Side-chain changes in a minibinder against a helix-turn-helix regulator

The target was a helix-turn-helix transcriptional regulator from the Terrabacteria group.

Target sequence: MDDFEKHLNRKLKNPSFAKKWEESEAEHTLVKALIQARIQAEMTQQELSEKSGIDQAVLSRIESGKANPSIRTLQKVANGLGKKLLIDFC

Starting minibinder sequence: SVEEARRRGRYLAALVRAYERGEVGPEEDRRRLKEGLRARIAALWRVLAELREALERSPDPEAVFRIYDEWARIRFLAALLLEEIEEEEQ

Co-folded model of the target and the binder:
Amino acid sequence: MDDFEKHLNRKLKNPSFAKKWEESEAEHTLVKALIQARIQAEMTQQELSEKSGIDQAVLSRIESGKANPSIRTLQKVANGLGKKLLIDFC
Amino acid sequence: SVEEARRRGRYLAALVRAYERGEVGPEEDRRRLKEGLRARIAALWRVLAELREALERSPDPEAVFRIYDEWARIRFLAALLLEEIEEEEQ
Repeated sequence: MDDFEKHLNRKLKNPSFAKKWEESEAEHTLVKALIQARIQAEMTQQELSEKSGIDQAVLSRIESGKANPSIRTLQKVANGLGKKLLIDFC
Repeated sequence: SVEEARRRGRYLAALVRAYERGEVGPEEDRRRLKEGLRARIAALWRVLAELREALERSPDPEAVFRIYDEWARIRFLAALLLEEIEEEEQ
């Protein structure tokens, strides 16, 4: 993706675009972290649903980027994964 | 596949660069560019849905996720660029 990243870097010099990208990147980071943690725990969405008490359809929407989960929902997911939810502002 | 994802991403980025440089000709050609971007983004959505389903059944879900992550980044960039183009015409 050399050309893709070069194009992205040029667009990021525009502050309005960079803000939109950072907002999208934050959501992507959450989705990525959830999927990675679930895969590393060797769980399917169904198994995480059973352990977290979150409907599988809701997990699917979160992992597809189509949901805005509450902190309470994220805590339930973390509990189902056997992990602690940590939030950081850098 | 990874190669198809990269090929579709390069094609989409090239369309946006041509638009930004003003290399797109008459108004009909610009309309075709926007429709092409929409069609490619919709195709990426369908591929992403297939990859998410594959995560649940793959013997190597981390390999599938790396492909998913690459396509998701390409889709987010393309969606933001299309939004920017449409805002400029309003």

All structures and binding outcomes here were computed, and none were measured.

The first design made the change R40Y in the binder's second helix, and it ranked far better than the start. The starting binder could not be placed reliably on the target, so Arg40 had no contacts to compare. In the new model, Tyr40 rested against the target's Phe4. An aromatic ring probably suited this nonpolar partner better than a flexible, charged arginine did. This design became the current lead.

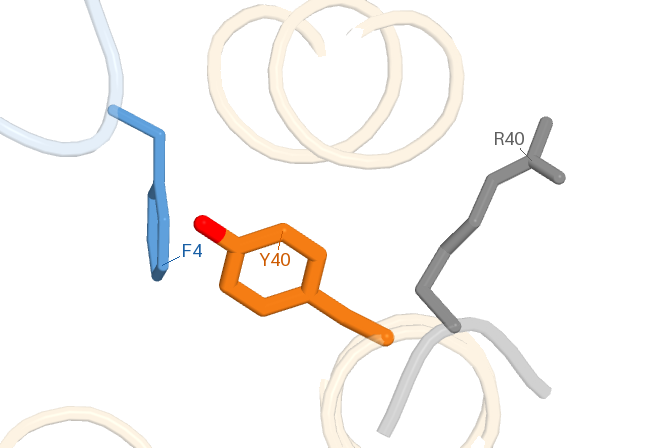
R40Y beside the target's Phe4, with the old side chain in gray, the new one in orange and the target residue in blue. Only one of the repeated predictions is pictured each time, with dashes for its possible hydrogen bonds; some don't hold up in repeat predictions, and the text doesn't count them.

L77A, in the third helix, was predicted to diminish binding and was dropped. Leu77 had reached the target's Leu8, Leu12 and Trp21, whereas Ala77 touched only Leu8. Elsewhere, a hydrogen bond to the target's Asn9 disappeared and one to its His7 appeared. Alanine's methyl group was probably too small to cover the hydrophobic patch.

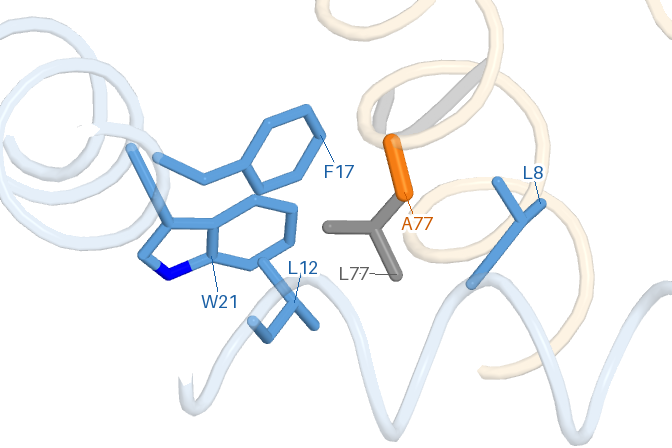
L77A with the target's Leu8, Leu12, Phe17 and Trp21.

With F65L, also in the third helix, the design ranked about level with the current lead. Phe65 had lain along the target's Lys32, Ile35, Gln36 and Ile39. Leucine kept only Ile35 and Gln36, while the binder's Glu62 gained a hydrogen bond to that same glutamine. A smaller hydrophobic group seemed sufficient but offered no advantage, so Phe65 stayed.

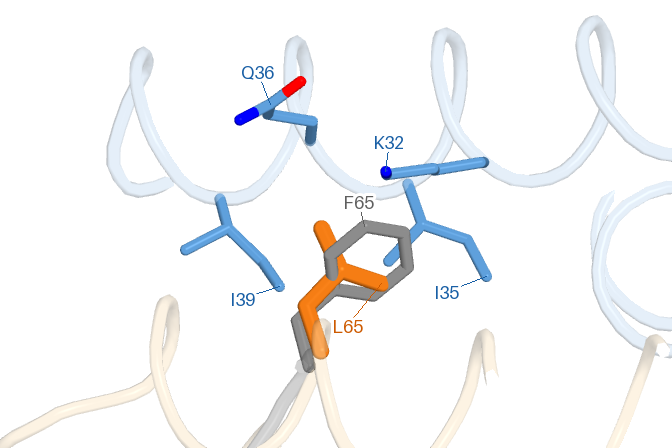
F65L with the target's Lys32, Ile35, Gln36 and Ile39.

R52Y, in the second helix, left predicted binding about the same. Arg52 had leaned on the target's Ser64. Tyrosine instead formed hydrogen bonds to the target's Arg38, Gln45 and Glu63, while the binder's Phe76 lost touch with the target's Ser24. Polar groups give up bonds to water when they pair, which may explain why the new bonds brought no net gain. The change was not kept.

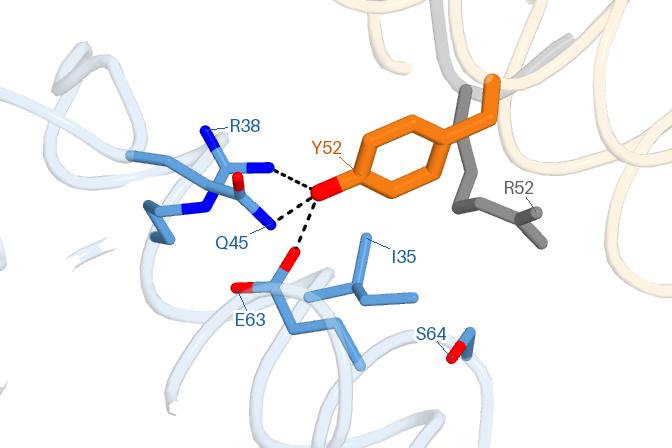
R52Y among the target's Ile35, Arg38, Gln45, Glu63 and Ser64.

The next design carried E84P, late in the third helix, and ranked worse. Glu84 had formed a salt bridge with the target's Lys11, but proline only grazed the target's Lys20. Salt bridges from the binder's Arg6 and Glu87 to the target's Glu5 and Lys20, respectively, also vanished. Proline lacks both a charge and a backbone amide hydrogen, so it probably disturbed the helix as well as removing an ion pair. Glu84 was retained.

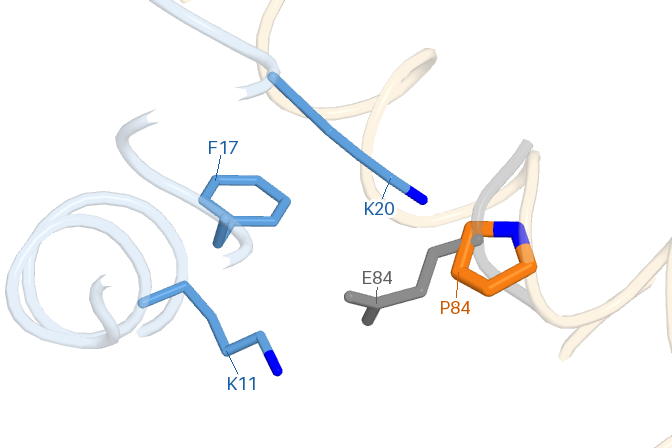
E84P with the target's Lys11, Phe17 and Lys20.

F76R, in the third helix, was predicted to boost binding. Phe76 had sat against the target's Trp21, Ser24 and His28. Arginine still lay against both rings, and it added hydrogen bonds to Ser24, His28 and the backbone of Trp21, plus a salt bridge to the target's Glu25. The likely advantage was a long stem for packing joined to a charged tip that matched the polar surroundings. The current lead became R40Y/F76R.

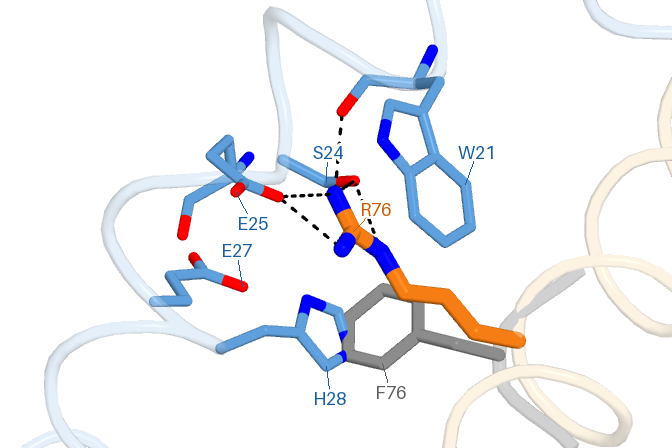
F76R with the target's Trp21, Ser24, Glu25, Glu27 and His28.

In the first helix, V16K ranked worse than the current lead and was set aside. Val16 had touched the target's Phe4 and His7. Lysine made a hydrogen bond to His7 but brought its positive charge near the target's Arg10. The binder shifted, and its Leu12, Ala13 and Leu37 all lost contact with Phe4. Charge repulsion plausibly unsettled this hydrophobic cluster.

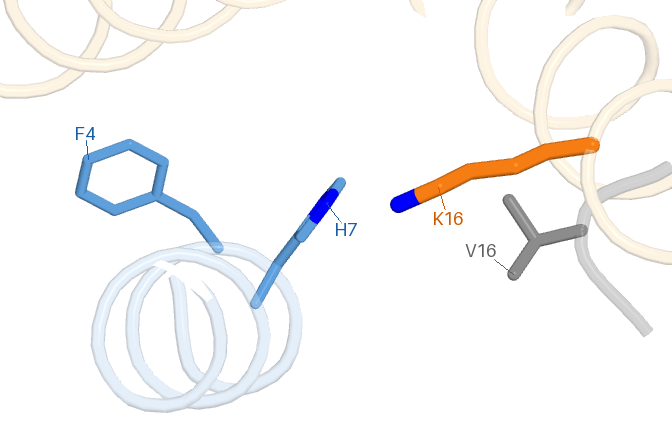
V16K beside the target's Phe4 and His7.

At the same position, V16W made little difference to predicted binding. Tryptophan, like lysine, gave up valine's contact with the target's Phe4 and formed a hydrogen bond to its His7, but it also rested against the histidine and carried no charge. The comparison suggested that lysine's penalty owed more to charge than to the loss of valine. Val16 remained.

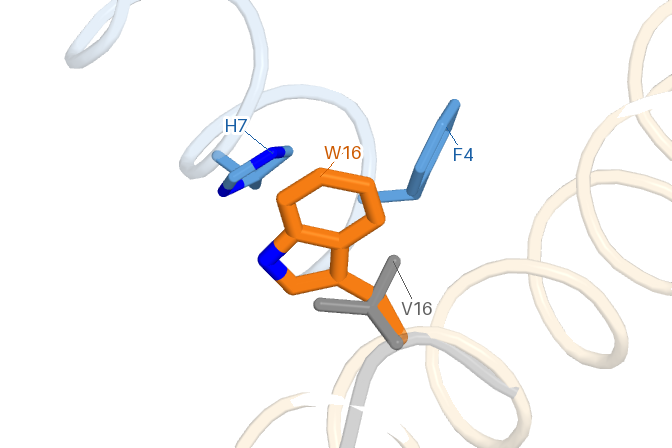
V16W beside the target's Phe4 and His7.

A design with R73W, in the third helix, ranked about the same and was not carried forward. Arginine and tryptophan each made a hydrogen bond to the target's Asn9 and lay against its Trp21, so they apparently did the same job. Some packing was gained elsewhere, while the binder's Arg76 lost its hydrogen bond to the target's His28.

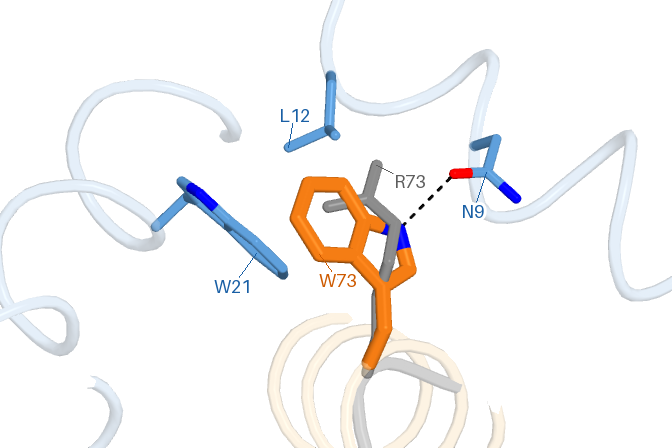
R73W with the target's Asn9, Leu12 and Trp21.

E62M, early in the third helix, left the ranking essentially unchanged. Glu62 had touched the target's Ile39, and methionine touched both that residue and the neighboring Gln40. A more hydrophobic side chain seemed to add little at this end of the interface, and Glu62 stayed.

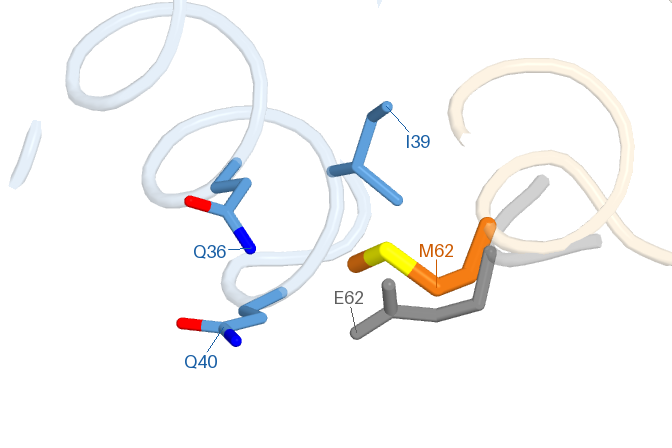
E62M with the target's Gln36, Ile39 and Gln40.

L55D, in the second helix, was predicted neither to boost nor to diminish binding appreciably. Leucine's contact with the target's Ile39 gave way to a salt bridge between Asp55 and the target's Arg38. The ion pair may have roughly repaid the lost hydrophobic packing. The current lead kept Leu55.

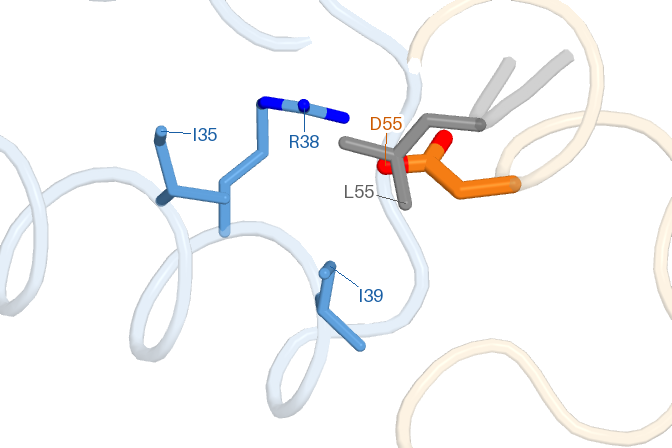
L55D with the target's Ile35, Arg38 and Ile39.

With W45D, in the same helix, the design ranked better. The bulky Trp45 had only brushed the target's Ser64, whereas aspartate formed a salt bridge with Lys66 in a target loop. The binder's Glu56 also ceased to sit close to the target's like-charged Glu63. Better charge matching probably accounted for the gain, although nearby packing was rearranged too. The current lead became R40Y/W45D/F76R.

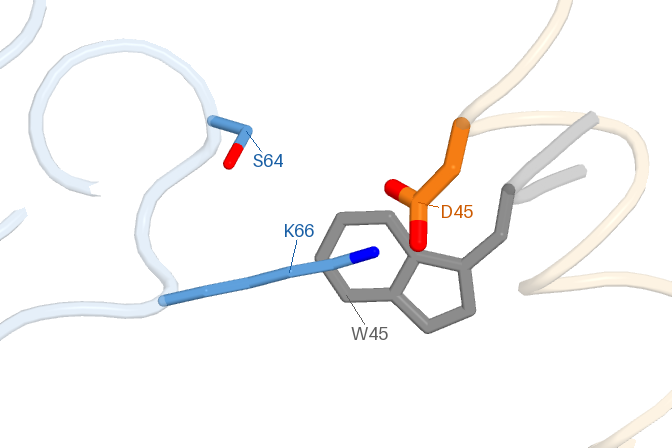
W45D with the target's Ser64 and Lys66.

D29Y, near the start of the second helix, was predicted to boost binding. Neither aspartate nor tyrosine made a lasting contact with the target, and elsewhere the binder's Leu81 lost touch with the target's Phe4. The contacts did not explain the improvement. The change was kept, making D29Y/R40Y/W45D/F76R the current lead.

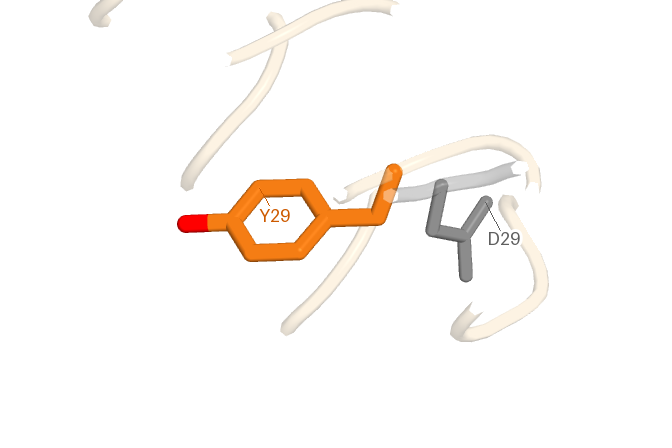
D29Y, with no target residue near enough to be drawn.

The design carrying L12Y, in the binder's first helix, ranked worse. Both leucine and tyrosine lay against the target's Phe4, and some packing was even gained elsewhere, so the contacts offered no clear cause. The larger, more polar ring may have fitted this cluster less comfortably. The binder kept its leucine.

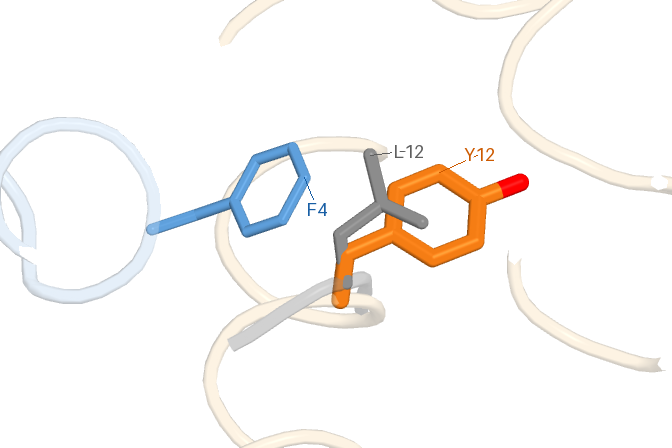
L12Y beside the target's Phe4.

G9W, about a turn earlier in that helix, was predicted to diminish binding. Gly9 had scarcely reached the target's Phe4. Tryptophan spread over the target's Asp2, Phe4, Glu5 and Leu8 and made a hydrogen bond to Asp2. However, the binder's Ala13 and Leu37 came away from Phe4, and its Glu20 ended up near the target's like-charged Asp3. The large ring seemed to win its contacts at the expense of existing ones, and Gly9 stayed.

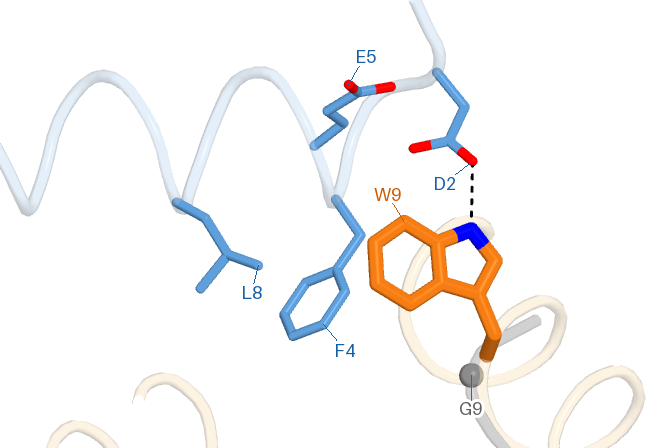
G9W with the target's Asp2, Phe4, Glu5 and Leu8.

Back in the third helix, F65W ranked on a par with the current lead and was not adopted. Tryptophan covered the target's Lys32, Ile35 and Gln36, as phenylalanine did at this stage, with a mix of gains and losses nearby. Together with F65L, this suggested that the site accepted hydrophobic side chains of quite different sizes.

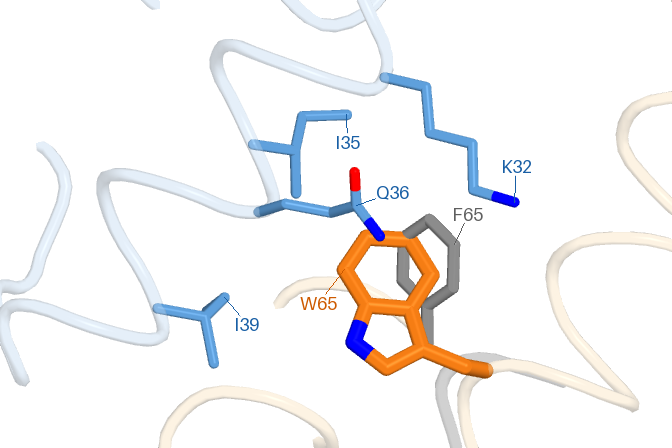
F65W with the target's Lys32, Ile35, Gln36 and Ile39.

R76I ranked far worse, and Arg76 was retained. Isoleucine still touched the target's Trp21 and His28, but it could not make arginine's hydrogen bonds to the target's Ser24 and Trp21 backbone, or the salt bridge to its Glu25. The bridge from the binder's Asp45 to the target's Lys66 was lost as well. Since phenylalanine and isoleucine each ranked below arginine, its polar contacts probably supplied something that packing alone could not.

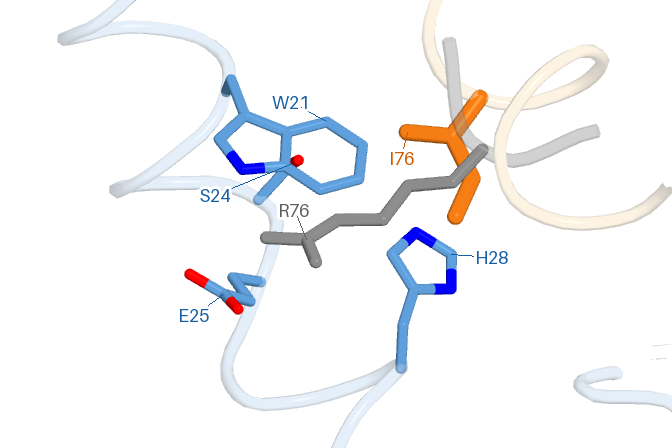
R76I with the target's Trp21, Ser24, Glu25 and His28.

I74V, in the third helix, had no clear effect on predicted binding. Both side chains rested against the target's Glu5, so isoleucine's extra carbon appeared to matter little. The change was not kept.

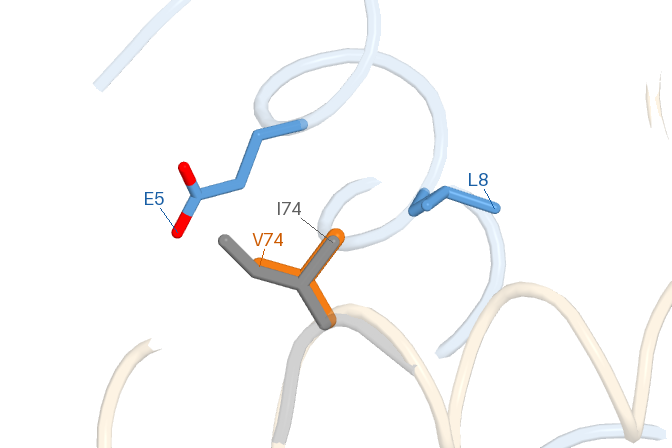
I74V with the target's Glu5 and Leu8.

The best design overall was D29Y/R40Y/W45D/F76R, which ranked far better than the start and had a confidently predicted interface.

Final sequence: SVEEARRRGRYLAALVRAYERGEVGPEEYRRRLKEGLRAYIAALDRVLAELREALERSPDPEAVFRIYDEWARIRRLAALLLEEIEEEEQ

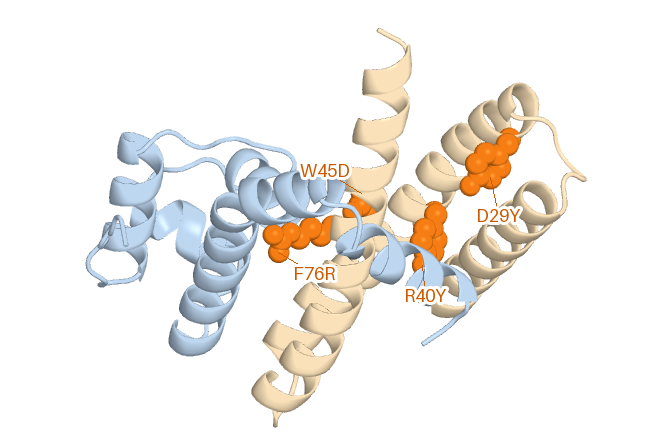
The whole final complex, with the target in pale blue, the binder in pale orange and the side chains that differ from the start as orange spheres.

The predictions favored a binder that covered two hydrophobic areas of the target. The target's Phe4 was surrounded by the binder's aromatic Tyr40 and its aliphatic Leu12, Ala13, Val16 and Leu37. The target's Leu8, Leu12 and Trp21 were met by the binder's Leu77, with its Leu80 and Leu81 alongside. Beyond these areas, the models favored matched polar groups, above all arginine at binder position 76 facing the target's Trp21, Ser24 and Glu25, and acidic residues at 45 and 84 facing the target's Lys66 and Lys11. Tyrosine at binder position 29 was preferred for no visible reason, while positions 52, 55, 62, 65, 73 and 74 tolerated the alternatives tried. On the binder, the predictions argued against large rings at 9 and 12, a positive charge at 16, a small side chain at 77, proline at 84 and a purely hydrophobic residue at 76.